# Binder swaps against the DUF4145 domain-containing protein from Actinomycetes

Target, DUF4145 domain-containing protein: MQLDPRARRCVVEALAAYCQGLFLGCASMLGAASEGAWYVAGEQLRHLDARLARALDGDNIVTVMNRISEVLRQTRTLRITVDELRAQAALLRQLRNYGVHPRSDHLERYFTDSGAAILLMETHTYLGRLTDAVSTCLTDHDESAEE

Starting binder: HLSKKEKKKLEKKESKQMIQSVENMLDFNEFVKDEFNLNSGEELKDYEKHVGEPKEVFKKLKKAEYEEQKKLFDKMLRKFKKYTTRVLEFQKRK

Folding the sequences together gives this model.
């Protein structure tokens, strides 16, 4: 699986943090990897949708992810995948913002040895799924354009 | 102070996550080997011996109850952390 170099570096840093028992650091770096991966996905898709292109030029990540999701859902086989990708992105955003959400007791389990490992491996798979979804979407649009 | 019903729901969720994590570990272990250029030698052999074959753990987790799943998962993670730490320390010396 080919990850964008910046996301790849973030996952390596998260792995190092996990091995040192720095579970908040691990989760924060995985959140950074996720956000970066969505921006890369957006840049790869921006030629397909003017609203996505505008969001990339100045909007927050949530708006960007919304526009990416709209583009990806045009490929019918990706609709369930998009829902799953958005759920994981939301989780990682919550974990990255943990310090501002003191009522997030359900997130505490991710700051244990097993919870952080689960998150680390889930996120690596999720980043690959996002990359694959973009490729599938681009292939689908290229085939439609040639017909 | 979770109710009995709430505790069972959490255990079911964690059980699914443990099983999925072991399944994900196959691709993650390939990422580690690729990222740190493990190609041959004692480090690769140790890594693959202790970390590289999660399929048997996966089978056992699918059959086990939550408490046994937790023990198996924690044992696997101890090996993963140990041998990954060795890989990370080896890279720092280069």
């Amino acid at each position: 699986m080919q990850l964008d170099p910046r996301a790849r570096r973030c996952v390596v840093e998260a792995l190092a943090a996990y091995c040192q028992g720095l579970f908040l650091g691990c989760a924060s770096m995985l959140g950074a990897a996720s956000e970066g991966a969505w921006y890369v996905a957006g840049e790869q898709l921006r030629h397909l949708d003017a609203r996505l292109a505008r969001a990339l030029d100045g909007d927050n990540i949530v708006t960007v992810m919304n526009r990416i999701s709209e583009v990806l859902r045009q490929t019918r086989t990706l609709r369930i995948t998009v829902d799953e990708l958005r759920a994981q992105a939301a989780l990682l955003r919550q974990l990255r913002n943990y310090g501002v959400h003191p009522r997030s007791d359900h997130l505490e389990r991710y700051f244990t040895d097993s919870g952080a490992a689960i998150l680390l491996m889930e996120t690596h798979t999720y980043l690959g799924r996002l990359t694959d979804a973009v490729s599938t979407c681009l292939t689908d649009h290229d085939e439609s354009a040639e017909e | 102070h979770l109710s009995k019903k709430e505790k069972k729901k959490l255990e079911k969720k964690e059980s699914k996550q443990m099983i999925q994590s072991v399944e994900n570990m196959l691709d993650f272990n390939e990422f580690v080997k690729d990222e740190f250029n493990l190609n041959s030698g004692e480090e690769l052999k140790d890594y693959e011996k202790h970390v590289g074959e999660p399929k048997e753990v996966f089978k056992k987790l699918k059959k086990a109850e939550y408490e046994e799943q937790k023990k198996l998962f924690d044992k696997m993670l101890r090996k993963f952390k140990k041998y990954t730490t060795r890989v990370l320390e080896f890279q720092k010396r280069k």

Every structure and every binding outcome below is a computer prediction, not a laboratory measurement.

## Helix 3 against L15, Y18 and M121

Round 1 makes one swap, F to Y at position 80. F80 sits on the binder's helix 3 and touches the target's L15, Y18 and M121. Predicted binding is roughly unchanged, and the working design stays as it was. Y80 keeps only the M121 contact. The aromatic ring is still there, which may be why the added hydroxyl costs so little.

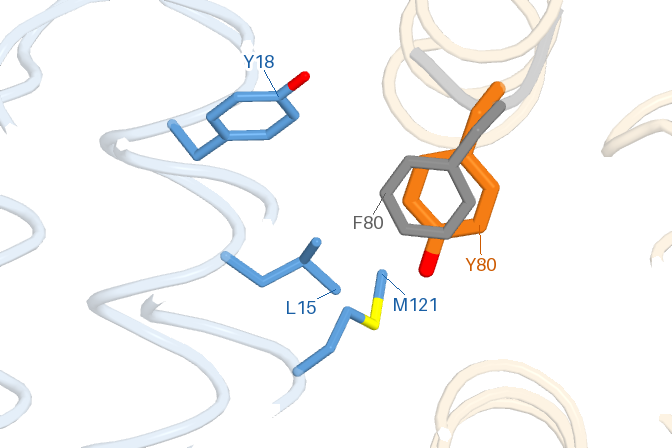
F to Y at position 80 near the target's L15, Y18 and M121, with the old side chain in gray, the new one in orange and the target in blue. Only one of the repeated predictions is pictured each time, with dashes for its possible hydrogen bonds; the text goes by what most predictions agree on, which may be fewer bonds.

Round 2 pairs that same F to Y at position 80 with F to H at position 73. F73, also on helix 3, lies against the target's S114 and I118. Predicted binding is reduced, and neither swap is kept. H73 gains a hydrogen bond to S114 and still touches I118, while Y80 again holds only M121. Since Y80 alone is close to neutral, the loss points to H73 or to the combination; the contacts do not settle which.

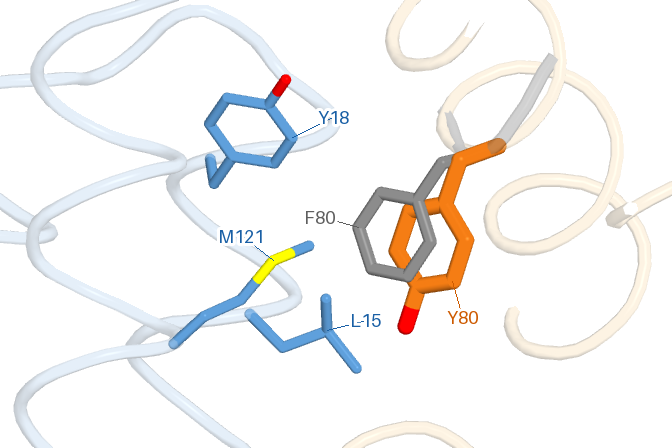
F to Y at position 80, from the paired swap, near the target's L15, Y18 and M121.

## Helix 1 by R8, helix 3 by D113

Round 3 combines L to F at position 26 with E to Y at position 35, both on helix 1. L26 has no steady contact with the target; E35 forms a salt bridge with the target's R8 and touches V12. This time predicted binding is improved, and both swaps carry forward. Y35 gives up the charge pair but rests against R8 and V12, F26 still makes no steady contact, and the binder's F28 now reaches V11. A broad aromatic ring at 35 may suit this mixed surface, though F26 could equally be the source of the gain.

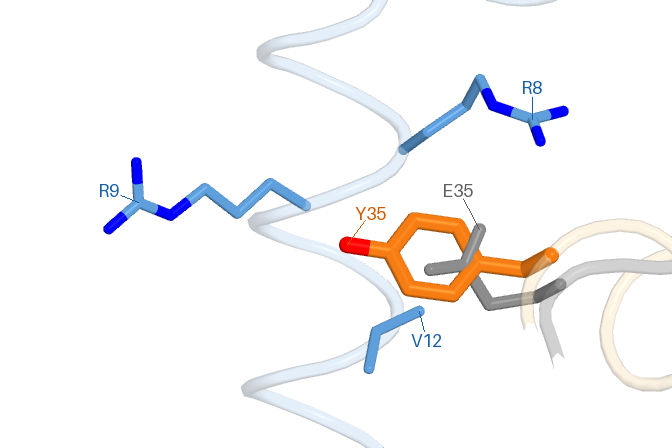
E to Y at position 35 near the target's R8, R9 and V12.

Round 4 tries S to E at position 21 and K to T at position 81. S21, on helix 1, touches the target's I118. K81, on helix 3, contacts Y18 and D113 and forms a salt bridge with D113. Predicted binding is sharply reduced, and the working design stands. The model finds no reliable placement for this variant, so its new contacts cannot be described. One likely factor is the loss of the positive charge facing D113, but E21 may contribute too.

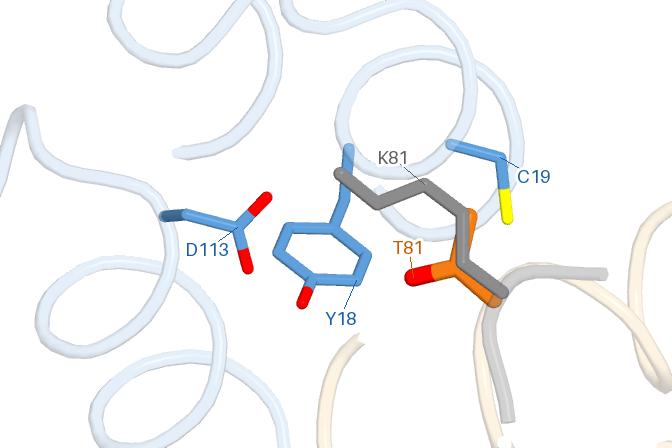
K to T at position 81, laid onto the earlier design's pose, near the target's Y18, C19 and D113.

Round 5 changes two helix 3 residues, L to Y at position 77 and F to I at position 80. L77 touches the target's S114 and A117; F80 touches L15, Y18 and M121. The swaps leave predicted binding sharply reduced and are dropped. The binder shifts on the target, and neither Y77 nor I80 keeps a steady contact. Q17 loses its hydrogen bond to the target's R109, while Y35 gains one to the backbone of R8. The altered sizes at 77 and 80 may no longer fit this surface, but the two effects cannot be separated.

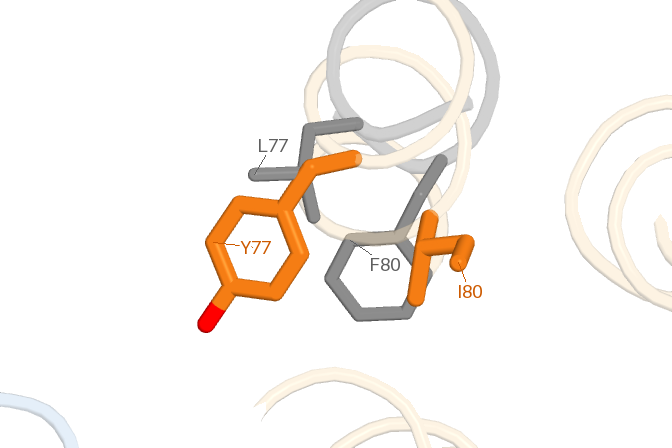
L to Y at position 77 and F to I at position 80, with the old binder laid onto the new pose and no target residue close enough to be drawn.

## Helix 2, and the surface around V12, L15 and C19

Round 6 is a single swap on helix 2, V to L at position 57. V57 has no steady contact with the target. Predicted binding is improved, so L57 joins F26 and Y35 in the working design. L57 does not touch the target either. Elsewhere, the binder's F80 gains L120, T85 gains C19 and L88 gains L15, while Q17 loses R109 and I118. The effect must be indirect; the larger leucine may help the binder pack against itself.

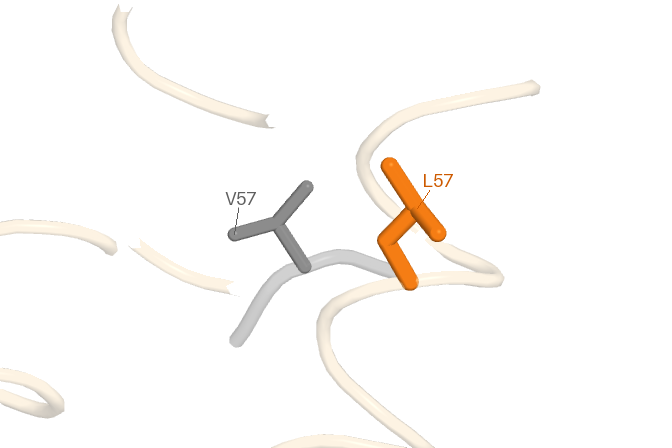
V to L at position 57, with no target residue close enough to be drawn.

Round 7 puts S in place of F at position 36, on helix 1, where the phenylalanine touches the target's V12. Predicted binding is reduced, and F36 stays. S36 makes no steady contact, and two contacts on helix 3 also go: F80 with L15, and T85 with C19. A small polar side chain probably cannot replace the greasy surface that F36 offers V12.

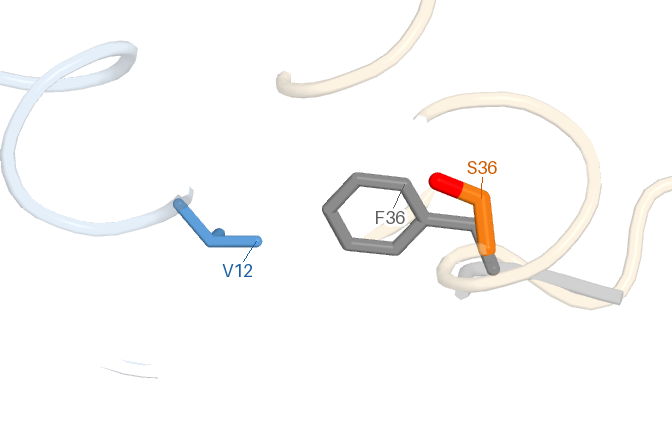
F to S at position 36 near the target's V12.

Round 8 tests T to Q at position 84, a helix 3 residue resting on the target's L15. Predicted binding is about unchanged, and T84 is retained. Q84 still touches L15, although F80 loses L15 and T85 loses C19, the same two losses seen with S36. Here they carry no clear predicted cost, perhaps because the longer glutamine still covers L15.

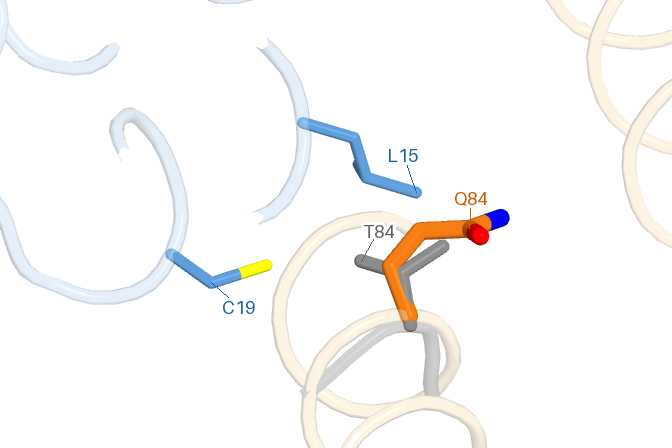
T to Q at position 84 near the target's L15 and C19.

Round 9 enlarges two helix 3 neighbours, with F to W at position 80 and T to F at position 85. F80 touches the target's L15, Y18, L120 and M121; T85 touches C19. Predicted binding is reduced, and both swaps are set aside. W80 keeps all four contacts and adds A117, but F85 has only a marginal hold on C19, and K81 loses C19. More contact does not help here, possibly because the added bulk is hard to accommodate.

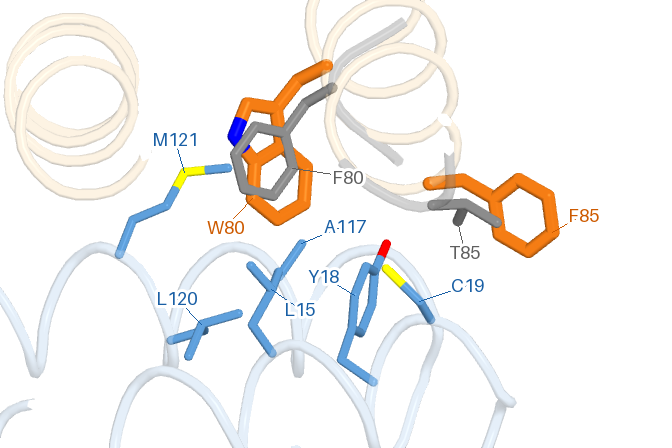
F to W at position 80 and T to F at position 85 near the target's L15, Y18, C19, A117, L120 and M121.

## F28, L77 and the polar edge of helix 1

Round 10 swaps F to W at position 28. This helix 1 residue touches the target's V11, L15, L120, M121 and H124. Predicted binding is sharply reduced, and F28 remains. W28 reaches the same five residues, so the contacts do not explain the drop. Tryptophan's greater size may strain a site that phenylalanine fills comfortably.

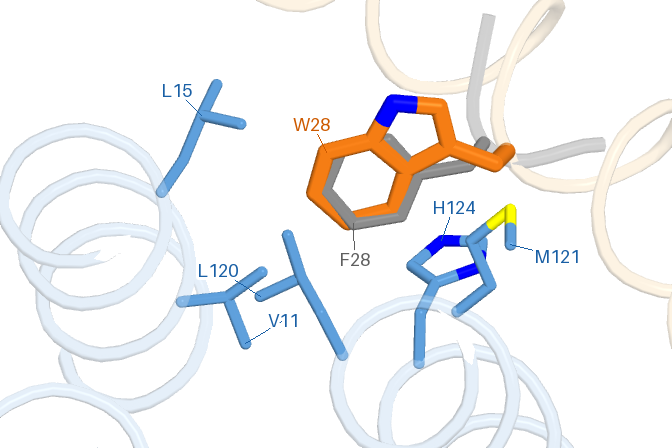
F to W at position 28 near the target's V11, L15, L120, M121 and H124.

Round 11 joins L to F at position 77 with K to E at position 92, both on helix 3. L77 touches the target's S114, and K92 only grazes Q20. The result is again sharply reduced predicted binding, and the working design is kept. F77 leaves S114 for A117 and M121, E92 has no steady contact, and F80 loses L120. The bulkier ring at 77 may crowd its surroundings, but the charge reversal at 92 is not ruled out.

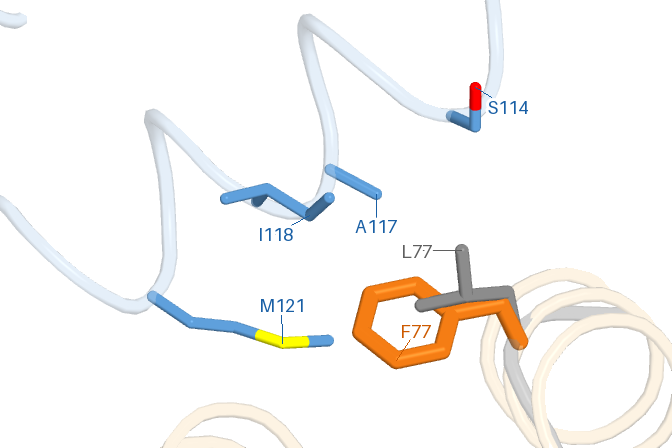
L to F at position 77 near the target's S114, A117, I118 and M121.

Round 12 alters two polar positions on helix 1, N to D at position 24 and D to S at position 34. N24 touches the target's M121 and T125 and hydrogen-bonds to T125; D34 forms a salt bridge with R8. Predicted binding is little changed, and neither swap is adopted. D24 preserves all of N24's contacts, while S34 loses the salt bridge and just grazes R8. Aspartate is polar enough to keep the bond to T125, and the D34 charge pair may matter little, unless one swap offsets the other.

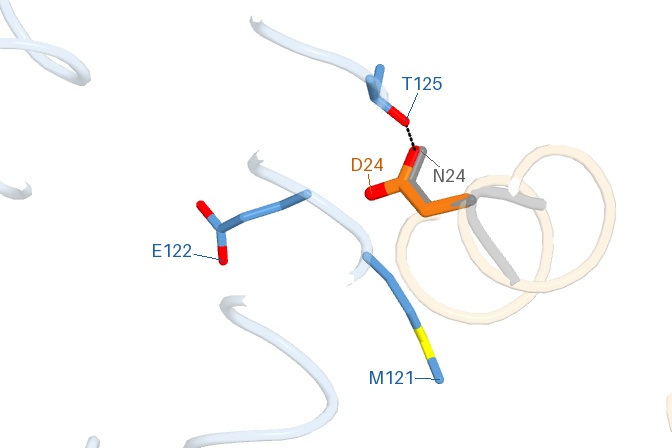
N to D at position 24 near the target's M121, E122 and T125.

## Both helices around I118 and M121

Round 13 returns to F to H at position 73, now alone. In the working design F73 touches the target's I118. Predicted binding is about unchanged, and F73 is kept. H73 still touches I118, and L77 now reaches it as well. Histidine is also a ring, which may be enough for this position.

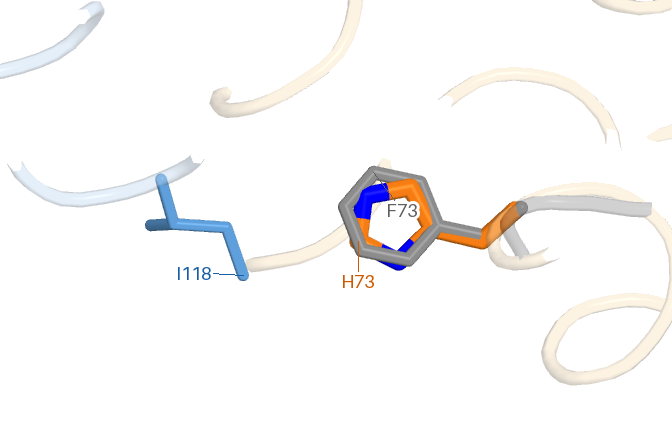
F to H at position 73 near the target's I118.

Round 14 brings together N to V at position 24 and F to M at position 28. N24 contacts the target's M121 and T125, with a hydrogen bond to T125; F28 covers V11, L15, L120, M121 and H124. Predicted binding is sharply reduced, and both swaps are rejected. V24 touches M121 and H124 but loses T125, and M28 loses V11. Further off, F36 loses V12 and F73 loses I118. Valine's side chain cannot hydrogen-bond and methionine has no ring, so either swap could be at fault.

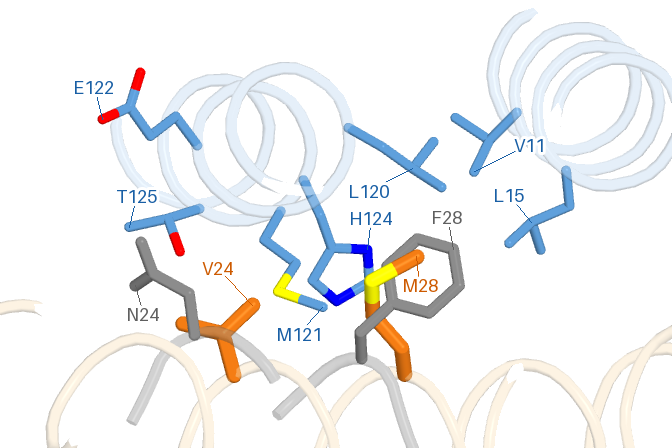
N to V at position 24 and F to M at position 28 near the target's V11, L15, L120, M121, E122, H124 and T125.

## R8, I118, L15 and D113

Round 15 reverses two earlier changes, with Y to E at position 35 and L to V at position 57. Y35 touches the target's R8 and V12; L57 touches nothing on the target. Predicted binding is reduced, and Y35 and L57 stay. E35 regains the salt bridge with R8 and keeps V12, V57 makes no contact, and F80 loses L120. Because V to L at 57 helped on its own, its reversal probably explains at least part of the loss.

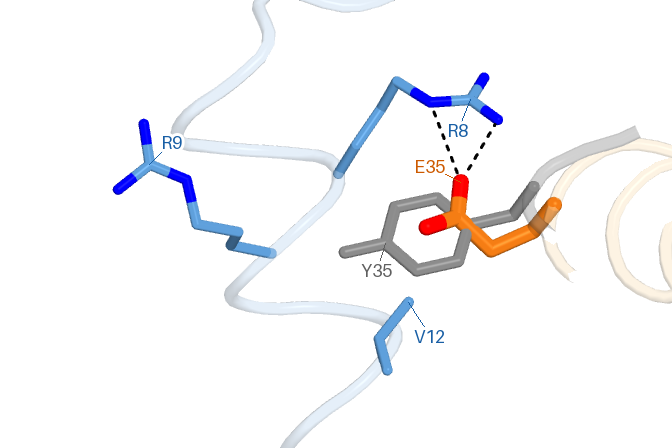
Y to E at position 35, from the swap paired with position 57, near the target's R8, R9 and V12.

Round 16 sets F to I at position 28 beside F to H at position 73. F28 has its five contacts, V11, L15, L120, M121 and H124, and F73 touches I118. Predicted binding is sharply reduced, and the working design holds. I28 loses V11, H73 loses I118, and F80 loses Y18 and L120. As H73 alone is close to neutral, the missing ring at 28 is the likelier cause.

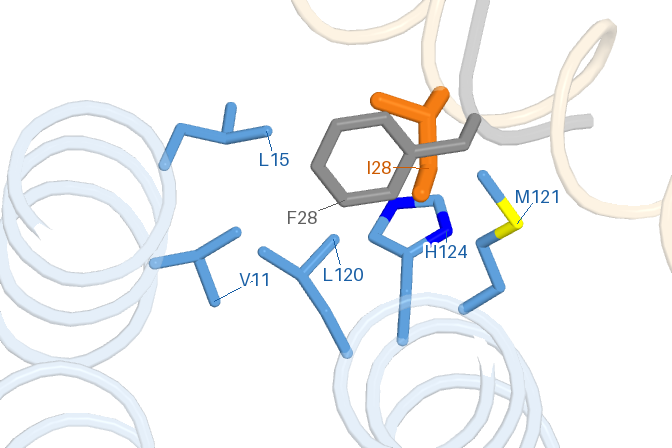
F to I at position 28 near the target's V11, L15, L120, M121 and H124.

Round 17 has S to N at position 21 and Y to E at position 35. S21 lies at the margin of the target's I118 and M121, and Y35 touches R8 and V12. Predicted binding is about unchanged, and neither swap is taken up. N21 settles more firmly on I118, E35 restores the salt bridge with R8, and F80 loses L120. Charge pairing at 35 may roughly stand in for the aromatic ring, unless N21 is compensating.

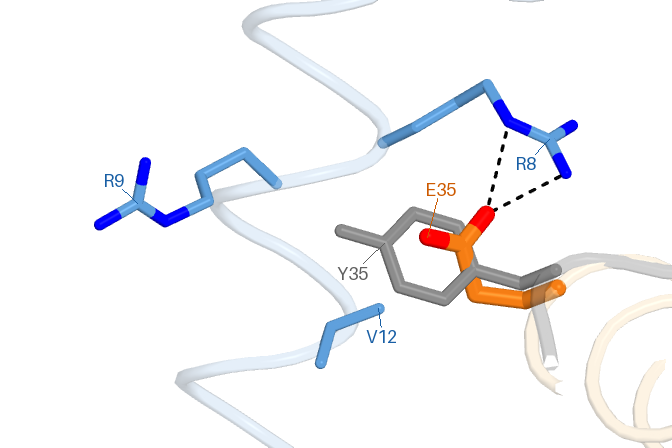
Y to E at position 35, from the swap paired with position 21, near the target's R8, R9 and V12.

Round 18 exchanges K for I at position 81 and L for F at position 88, both on helix 3. K81 touches the target's Y18, C19 and D113, with a salt bridge to D113; L88 touches L15, A16 and C19. Predicted binding is sharply reduced, and both originals stay. I81 touches Y18 and A117 but not D113, F88 loses L15, and F80 loses L15 and Y18. Isoleucine has no charge to offer D113, a plausible cause, though F88 may share it.

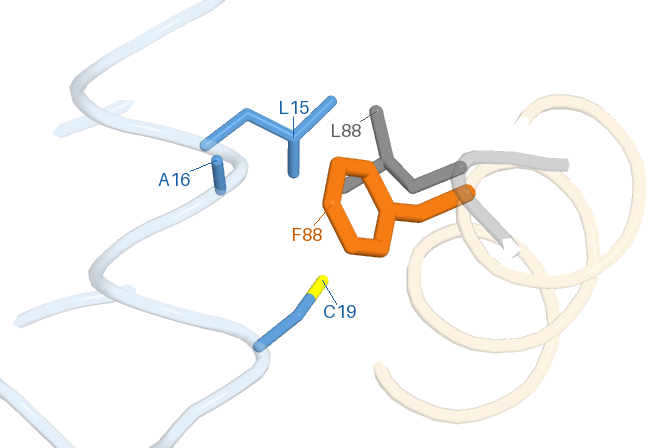
L to F at position 88 near the target's L15, A16 and C19.

## The resulting design

The best predicted design is the one reached in round 6, which is the starting binder with F26, Y35 and L57.

Final binder: HLSKKEKKKLEKKESKQMIQSVENMFDFNEFVKDYFNLNSGEELKDYEKHVGEPKELFKKLKKAEYEEQKKLFDKMLRKFKKYTTRVLEFQKRK

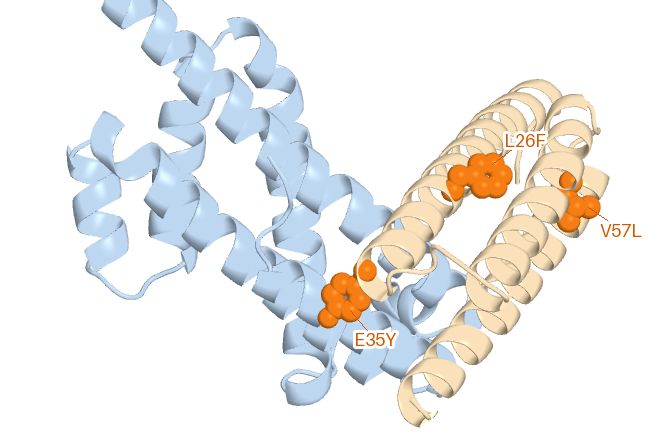
The whole final complex, with the target in pale blue, the binder in pale orange and the side chains that differ from the start as orange spheres.

## What this target wants from a binder

The predictions favor two binder helices that present greasy side chains to the target's V11, V12, L15, L120 and M121, with a positive charge beside D113.

Position 28 is the most demanding: phenylalanine is favored, tryptophan alone is sharply worse, and methionine and isoleucine fare badly in pairs. Position 36 also favors phenylalanine over serine. Position 80 wants an aromatic ring, with tyrosine tolerated; tryptophan and isoleucine appear only in losing pairs. Leucine looks best at 77, since both aromatic replacements accompany sharp losses, though never alone. Lysine is favored at 81, where both uncharged replacements do badly, again in company.

Other positions are more forgiving. Glutamine at 84 is tolerated, as is histidine at 73 when alone. Asparagine or aspartate can serve at 24, and the salt bridge from 34 may be dispensable. At 35, tyrosine's advantage over glutamate remains uncertain. Leucine at 57 shows that a residue away from the target can still matter.

The predictions advise against extra bulk at 28, and against judging a swap by its number of contacts.